User: The target is a Thermotoga hydrolase of HAD subfamily IIIA.

Target sequence: MKVERVERVEDIDFEGLLKEGYTCFFFDFDNTLVPWKESKLEESKRRLLIELAKKARVVVVSNGKPRKVDLPVMFIWRAGKPFSLKLWRFLKKEKIDPKRCVMIGDQIFTDVLTGKIFGFRVIKVEPISAKEFFGTKILRFFEKILEGKVR

Starting minibinder sequence: MEEFFEEMYERYKKRLEKAAEENGVDPEEVAAFFMKMFKLFLKVVEEEEEESDEEELEEAYEFLGKQFEKLFSIIEEAIKNQ

Reply: Every structure and binding outcome here comes from computation rather than experiment.

User: Is the E56D variant an improvement over the starting design?

Reply: No, it's predicted to be on par. Glu56, in the binder's third helix, makes a backbone hydrogen bond to the target's Arg89, whereas the shorter Asp only grazes that residue. The bond seems to matter little, and the starting design remains the baseline.

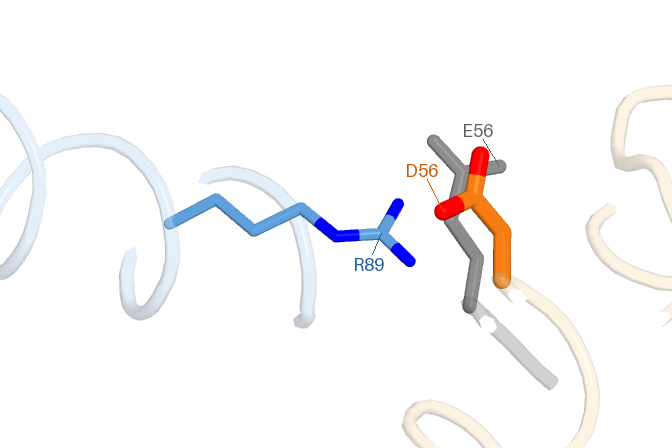
The E56D replacement near the target's Arg89, with the old side chain gray, the new one orange and target residues blue. Throughout, dashed lines are the polar contacts of just the one model drawn; the description keeps to bonds found in a majority of the models.

User: If Q67M/L71F were the only difference from the baseline, would binding remain the same?

Reply: No, it's predicted to increase. Both positions are in the binder's third helix. Gln67 touches the target's Ile117, while Met also reaches Phe83, Ser84, Leu85 and Phe118. Phe71 keeps the old leucine's contacts with the target's Phe83 and Leu113 but gives up Ile117. A flexible, nonpolar methionine plausibly suits this greasy patch better than an amide, though the trial doesn't separate the two replacements. Both enter the baseline.

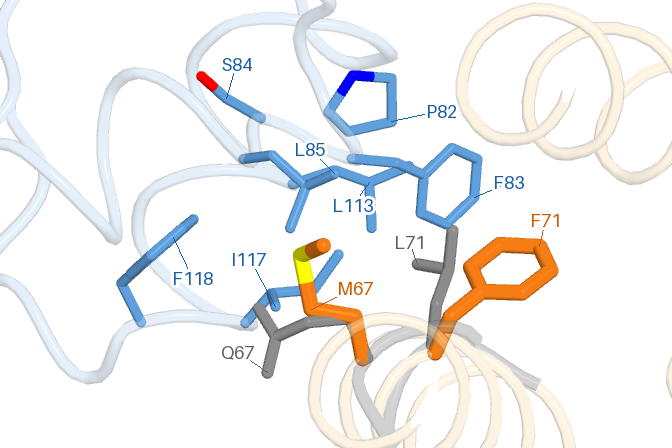
Q67M/L71F with the target's Phe83, Leu85, Leu113, Ile117 and Phe118.

User: Real talk, is E29D/I74Y/Q82R bad news for binding?

Reply: Yes, predicted binding suffers. In the baseline, the binder's Glu29 lies against the target's Ile138, Ile74 against Lys116 and Ile117, and the terminal Gln82 against Phe141. The variant has no reliable placement on the target, so I can't describe its contacts or single out a cause.

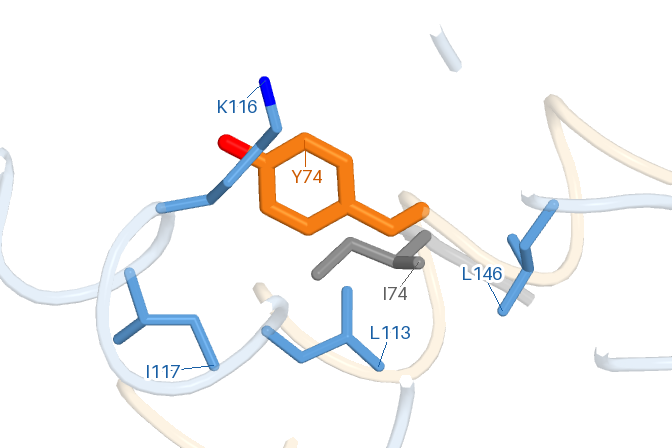
I74Y with the target's Leu113, Lys116, Ile117 and Leu146.

User: Judge the F33L variant: does binding drop?

Reply: No, it climbs in the prediction. Phe33, in the binder's second helix, sits among the target's Phe109, Ile138, Leu139 and Phe142. Leu trades Leu139 for Phe134 and keeps the rest. Nearby, the binder's Lys36 and Met37 also reach Phe134, and Met37 meets Phe109. A smaller hydrophobic side chain may let this helix settle better among the target's rings. F33L joins the baseline.

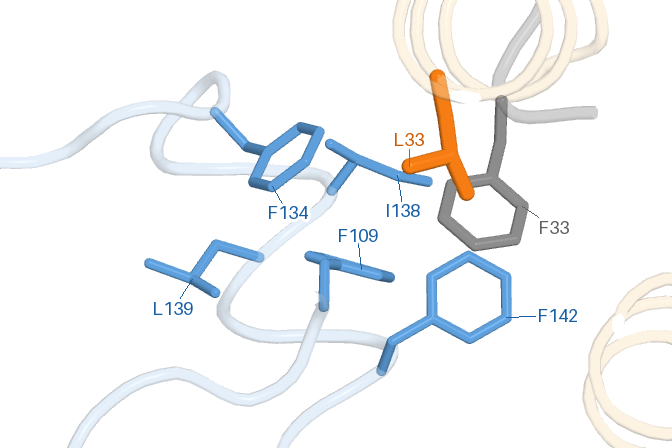
F33L with the target's Phe109, Phe134, Ile138, Leu139 and Phe142.

User: Is F41I harmful or helpful?

Reply: Very harmful, the prediction suggests. Phe41, in the binder's second helix, rests against the target's Phe83, and with Ile there the complex can't be modelled with confidence. A shorter, branched side chain may be a poor substitute for a flat ring against another ring.

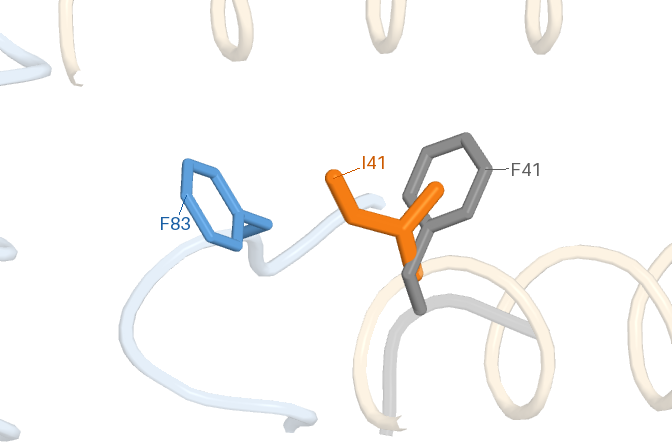
F41I beside the target's Phe83.

User: Does A60D weaken or strengthen the binder's association with the target?

Reply: It's expected to do neither. Ala60, in the binder's third helix, touches the target's Leu85. Asp keeps that contact and forms a salt bridge with Arg89, which also gains a hydrogen bond from the binder's Ser52. The cost of pulling water away from the charges may cancel the benefit. The baseline keeps Ala60.

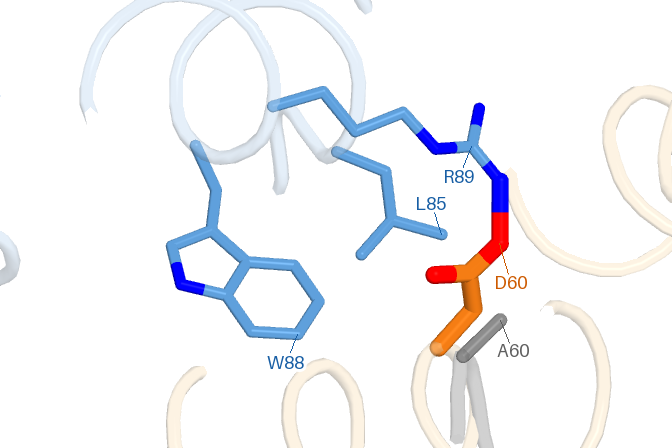
A60D with the target's Leu85, Trp88 and Arg89.

User: Is V30F/F71T an improvement over the baseline?

Reply: No, it's a large predicted step backward. The binder's Val30 only brushes the target's Ile138, while Phe71 lies against Phe83 and Leu113. No trustworthy arrangement emerges for the variant. Small, polar Thr could leave that hydrophobic patch uncovered, or the new ring at position 30 could crowd its neighbors.

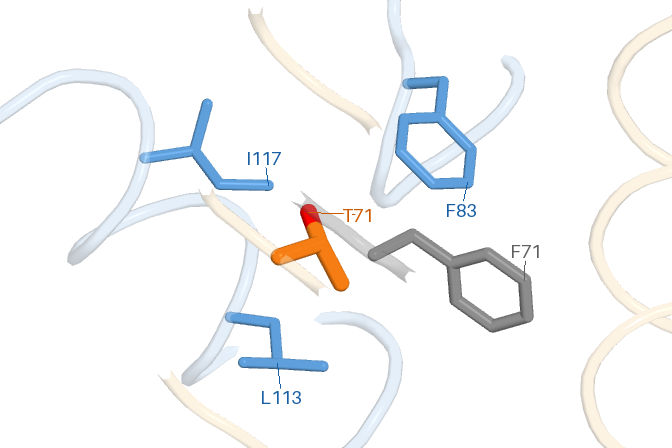
F71T with the target's Phe83, Leu113 and Ile117.

User: With F41A/E48D/I75V as the only difference, would binding stay the same?

Reply: No, it's computed to fall sharply. All three binder side chains shrink. Ala41 still touches the target's Phe83, and Asp48 keeps the glutamate's contact with Leu85 and salt bridge to Arg89, but Val75 nearly loses hold of Phe142. The binder's second helix also loses contacts with the target's Phe134 and Ile138. Thinner hydrophobic packing is a likely explanation, though no one replacement can be blamed.

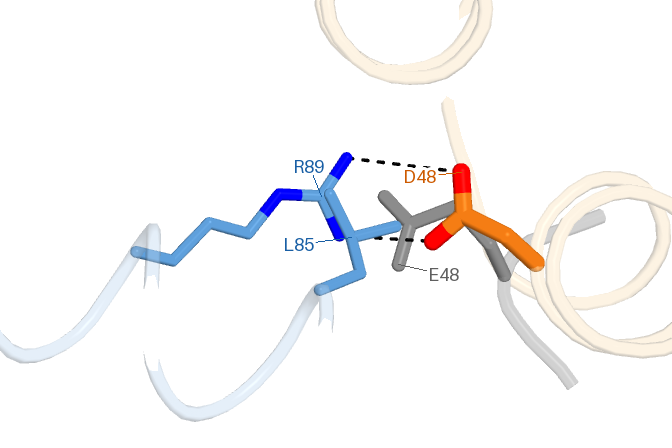
E48D with the target's Leu85 and Arg89.

User: Real talk, is L40R/F63V/Q82H bad news?

Reply: No, good news: predicted binding rises greatly. In the binder's second helix, Arg40 lies against the target's Phe83 as Leu did. In the third, Val63 keeps Leu85 and Trp88 but drops Phe118, and the terminal His82 keeps Phe141 but drops Ile145. Meanwhile, the binder's Leu64 reaches Phe83, and Met67 trades Leu85 for Trp88.

Less bulk at position 63 may let its neighbors fit better, and arginine can lie along a ring while leaving its charge exposed to water. The contacts don't clearly explain so large a gain, or assign it to one replacement. All three enter the baseline.

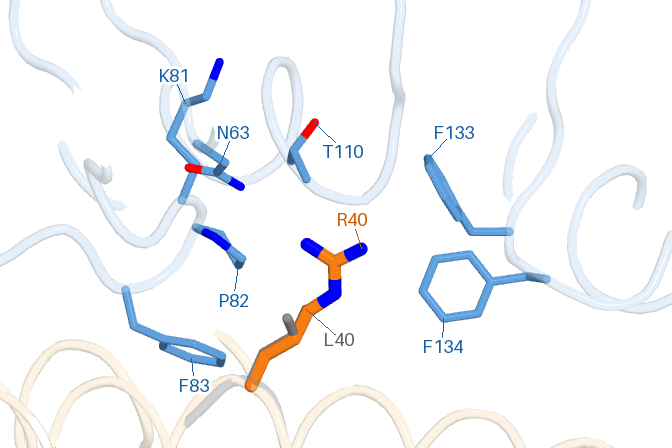
L40R with the target's Lys81, Pro82, Phe83, Thr110, Phe133 and Phe134.

User: Judge F41I on this baseline: does binding drop?

Reply: Yes, modelled binding drops. Ile41 touches the target's Phe83, as Phe does, but the binder's Met37 loses Phe109, Ile74 loses Leu113, and Lys70 loses its hydrogen bond to the backbone of Ile117. The ring may therefore help position both binding helices.

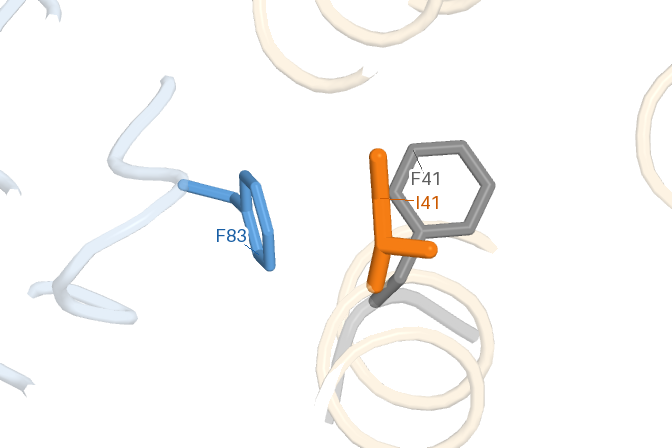
F41I next to the target's Phe83.

User: Is K36L harmful or helpful?

Reply: Neither, going by the prediction. Lys36, in the binder's second helix, hydrogen-bonds to the backbone of the target's Phe133 and leans on Phe134. Leu gives up both and touches Leu139 instead. The target's Phe142 gains the binder's Val30 but loses Ile75 and Ala78, and the Lys70 hydrogen bond disappears. The exchanges appear to balance, so Lys36 stays.

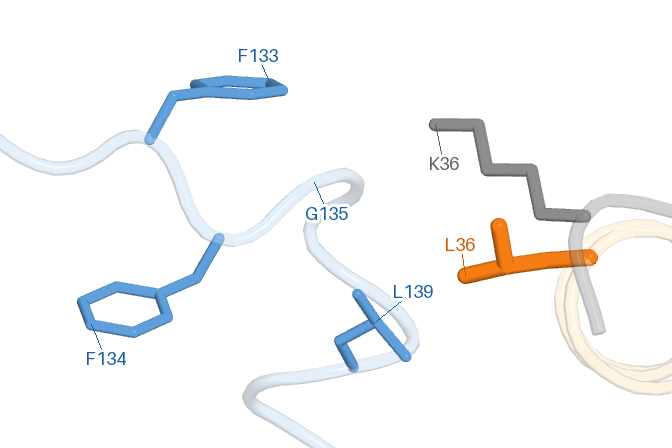
K36L with the target's Phe133, Phe134, Gly135 and Leu139.

User: Does K36L/F41I/A60D weaken or strengthen the association?

Reply: It weakens it in the model. The binder's Leu36 again switches to the target's Leu139, Ile41 stays on Phe83, and Asp60 meets Leu85 and pairs with Arg89, both of which Ala hardly reaches in this baseline. The salt bridge from the binder's Glu47 to the target's Arg78 is lost. The decline fits what F41I does alone, with no evident rescue by the other two.

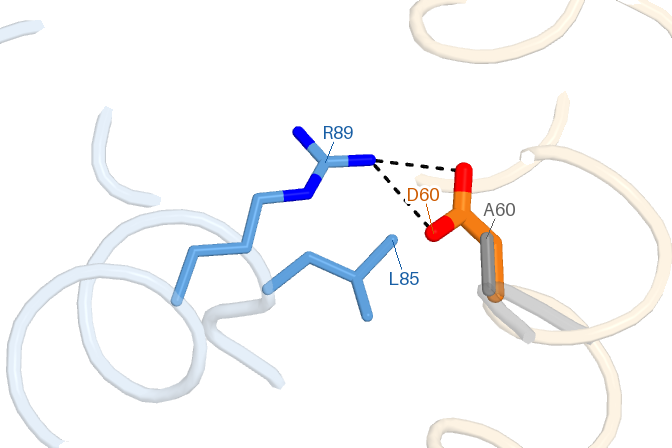
A60D beside the target's Leu85 and Arg89.

User: Is A60D/K70R an improvement?

Reply: No, it's predicted to be a step backward. The binder's Asp60 bridges to the target's Arg89, but Arg70, in the third helix, touches Ile117 without lysine's hydrogen bond to its backbone. The binder's Glu59, Leu64 and Ala78 also lose the target's Trp88, Phe83 and Phe142, respectively. K70R is a suspect, but A60D's neutral result comes from an earlier baseline and may not carry over.

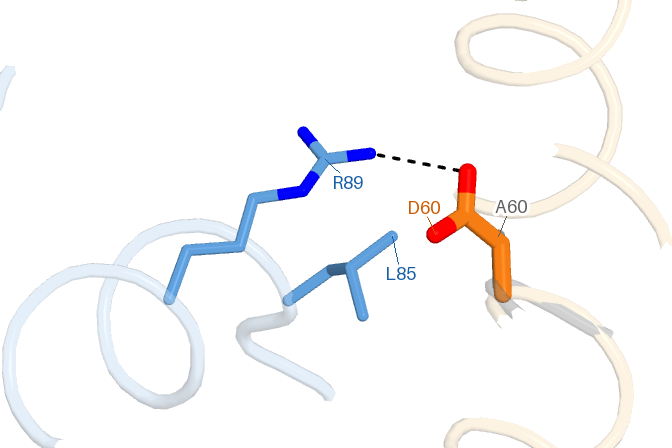
A60D with the target's Leu85 and Arg89.

User: If K18A/F41I were the only difference, would binding be unchanged?

Reply: No, it's expected to decrease. Position 18, in the binder's first helix, has no consistent target contact as Lys or Ala. Ile41 stays against the target's Phe83, but the binder's Met37 again loses Phe109, Lys70 loses its hydrogen bond, and Val44 leaves Gly80. This resembles F41I alone, which probably accounts for the result.

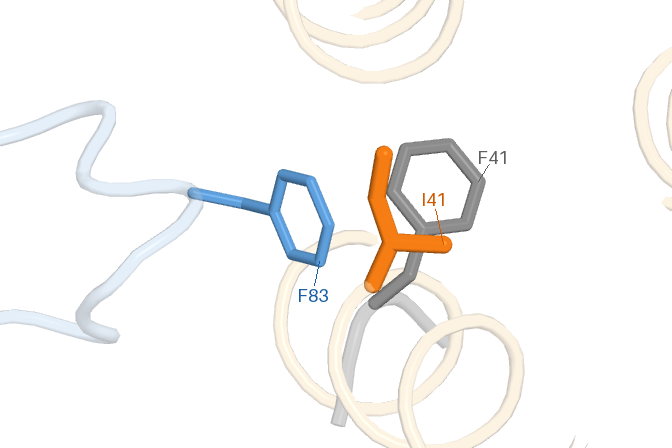
F41I and the target's Phe83.

User: Real talk, is L64W bad news?

Reply: Yes, binding suffers in the prediction. Leu64, in the binder's third helix, nestles against the target's Phe83 and Leu85. Trp keeps Leu85 and hydrogen-bonds to the backbone of Phe83, but neither it nor the binder's Arg40 now packs against that residue. The bulky indole seems to disturb a fit worth more than the new bond.

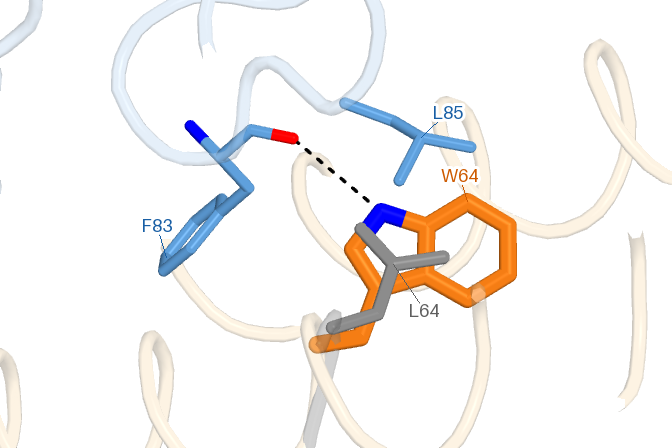
L64W with the target's Phe83 and Leu85.

User: Judge K36F/A60D/K70R: does binding drop?

Reply: Yes, computed binding drops. The binder's Phe36 leaves the target's Phe133 and Phe134 for Leu139, and Asp60 pairs with Arg89. Arg70 still touches Ile117 but hydrogen-bonds to the backbone of Lys116 instead. The binder's Arg40 and Leu64 both lose the target's Phe83. As with A60D/K70R, looser packing there may outweigh the added salt bridge.

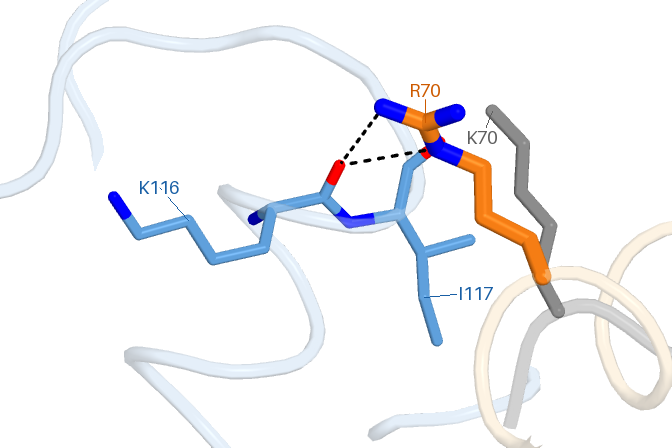
K70R with the target's Lys116 and Ile117.

User: Is F71W harmful or helpful?

Reply: Harmful, according to the prediction. Trp71, in the binder's third helix, keeps phenylalanine's contacts with the target's Phe83 and Leu113 and adds Ile117. The contacts don't explain the decline, though the larger ring may fit awkwardly.

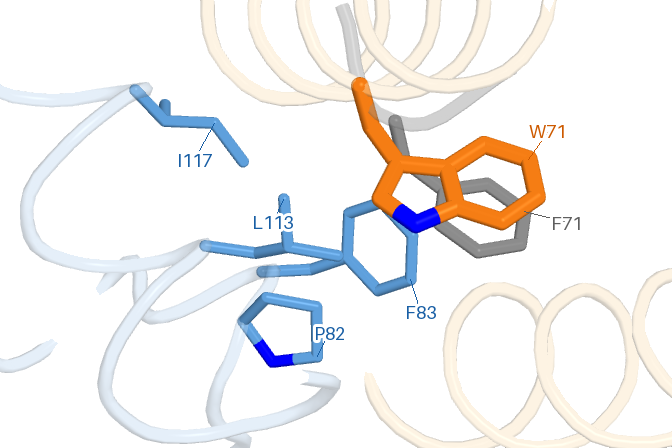
F71W with the target's Pro82, Phe83, Leu113 and Ile117.

User: Does F41I/A60D weaken or strengthen the association?

Reply: It's predicted to weaken it greatly. The binder's Ile41 still touches the target's Phe83, and Asp60 meets Leu85 and bridges to Arg89, but the binder moves on the target. Its Leu33 leaves Phe109 and Phe142 for Lys137, and Glu29 loses Ile138. The new charge pair may favor a poorer placement once the Phe41 ring is gone, though the same replacements do less damage alongside K36L.

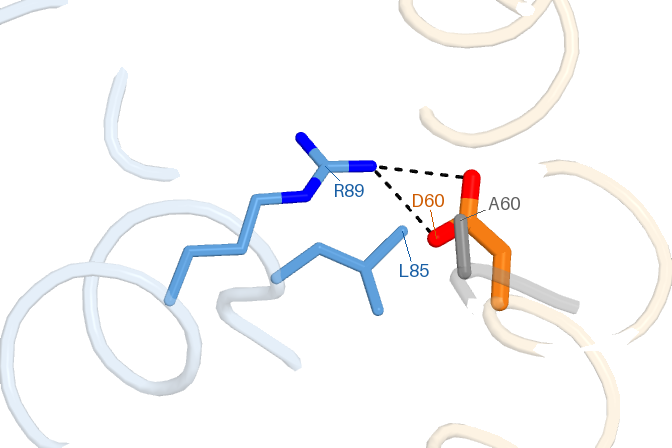
A60D near the target's Leu85 and Arg89.

User: Is E29A an improvement over the baseline?

Reply: No, predicted binding is on par. Glu29, in the binder's second helix, lies against the target's Lys137 and Ile138, while Ala only skims Ile138 and Phe142. The binder's Ile75 shifts from Phe142 to Leu146, and Ile74 and Ala78 lose Leu113 and Phe142, respectively. The glutamate appears dispensable, but with no gain the baseline keeps it.

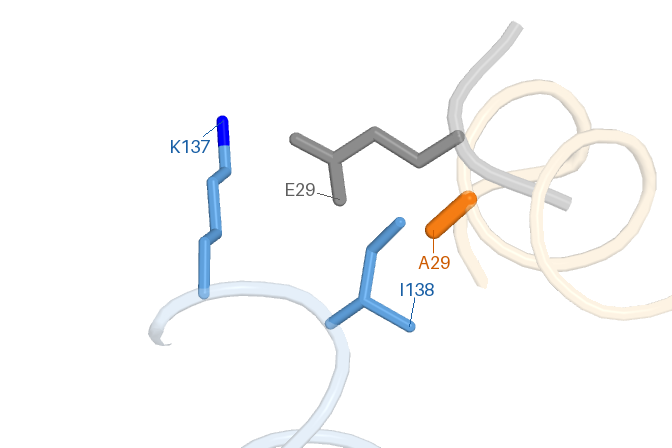
E29A with the target's Lys137 and Ile138.

User: Which design is best overall, and what does this target want from a binder?

Reply: The best carries F33L/L40R/F63V/Q67M/L71F/Q82H. It is predicted to bind far better than the starting design, with a confidently modelled interface.

Final sequence: MEEFFEEMYERYKKRLEKAAEENGVDPEEVAALFMKMFKRFLKVVEEEEEESDEEELEEAYEVLGKMFEKFFSIIEEAIKNH

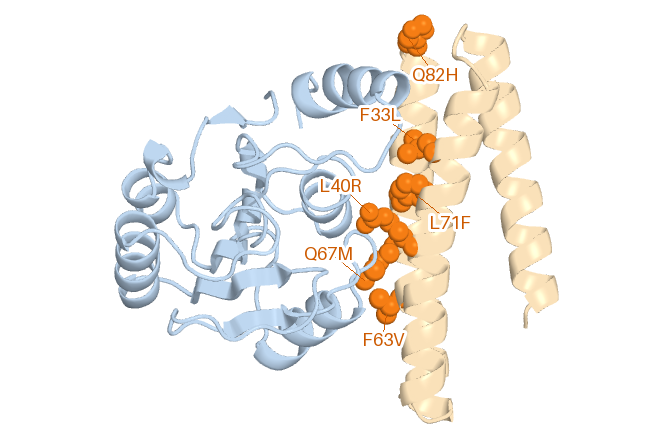
The whole final complex, with the target pale blue, the binder pale orange and side chains that differ from the start as orange spheres.

The predictions favor two helices laying well-fitted, mostly hydrophobic side chains over the target. The center is the target's Phe83, surrounded by the binder's Met37, Arg40, Phe41, Leu64, Met67, Phe68 and Phe71. Phenylalanine is preferred to isoleucine at position 41 and to tryptophan at 71, and leucine to tryptophan at 64.

On one side, the target's Phe109 and Phe142 favor leucine over phenylalanine at binder position 33. On the other, the target's Leu85, Trp88, Ile117 and Phe118 are covered by a compact Val63 and a flexible Met67. Those two, like Arg40 and His82, are supported only as parts of combined replacements.

Around the edge, the binder's Glu47, Glu48 and Glu59 pair with the target's Arg78, Arg89 and Lys92, and Lys70 bonds to the backbone of Ile117. Binder positions 29, 36 and 56 tolerate the single replacements tried, and an extra salt bridge from position 60 brings no predicted gain. The predictions argue against removing the ring at 41, crowding the target's Phe83 with tryptophan, or giving up hydrophobic fit for another polar bond.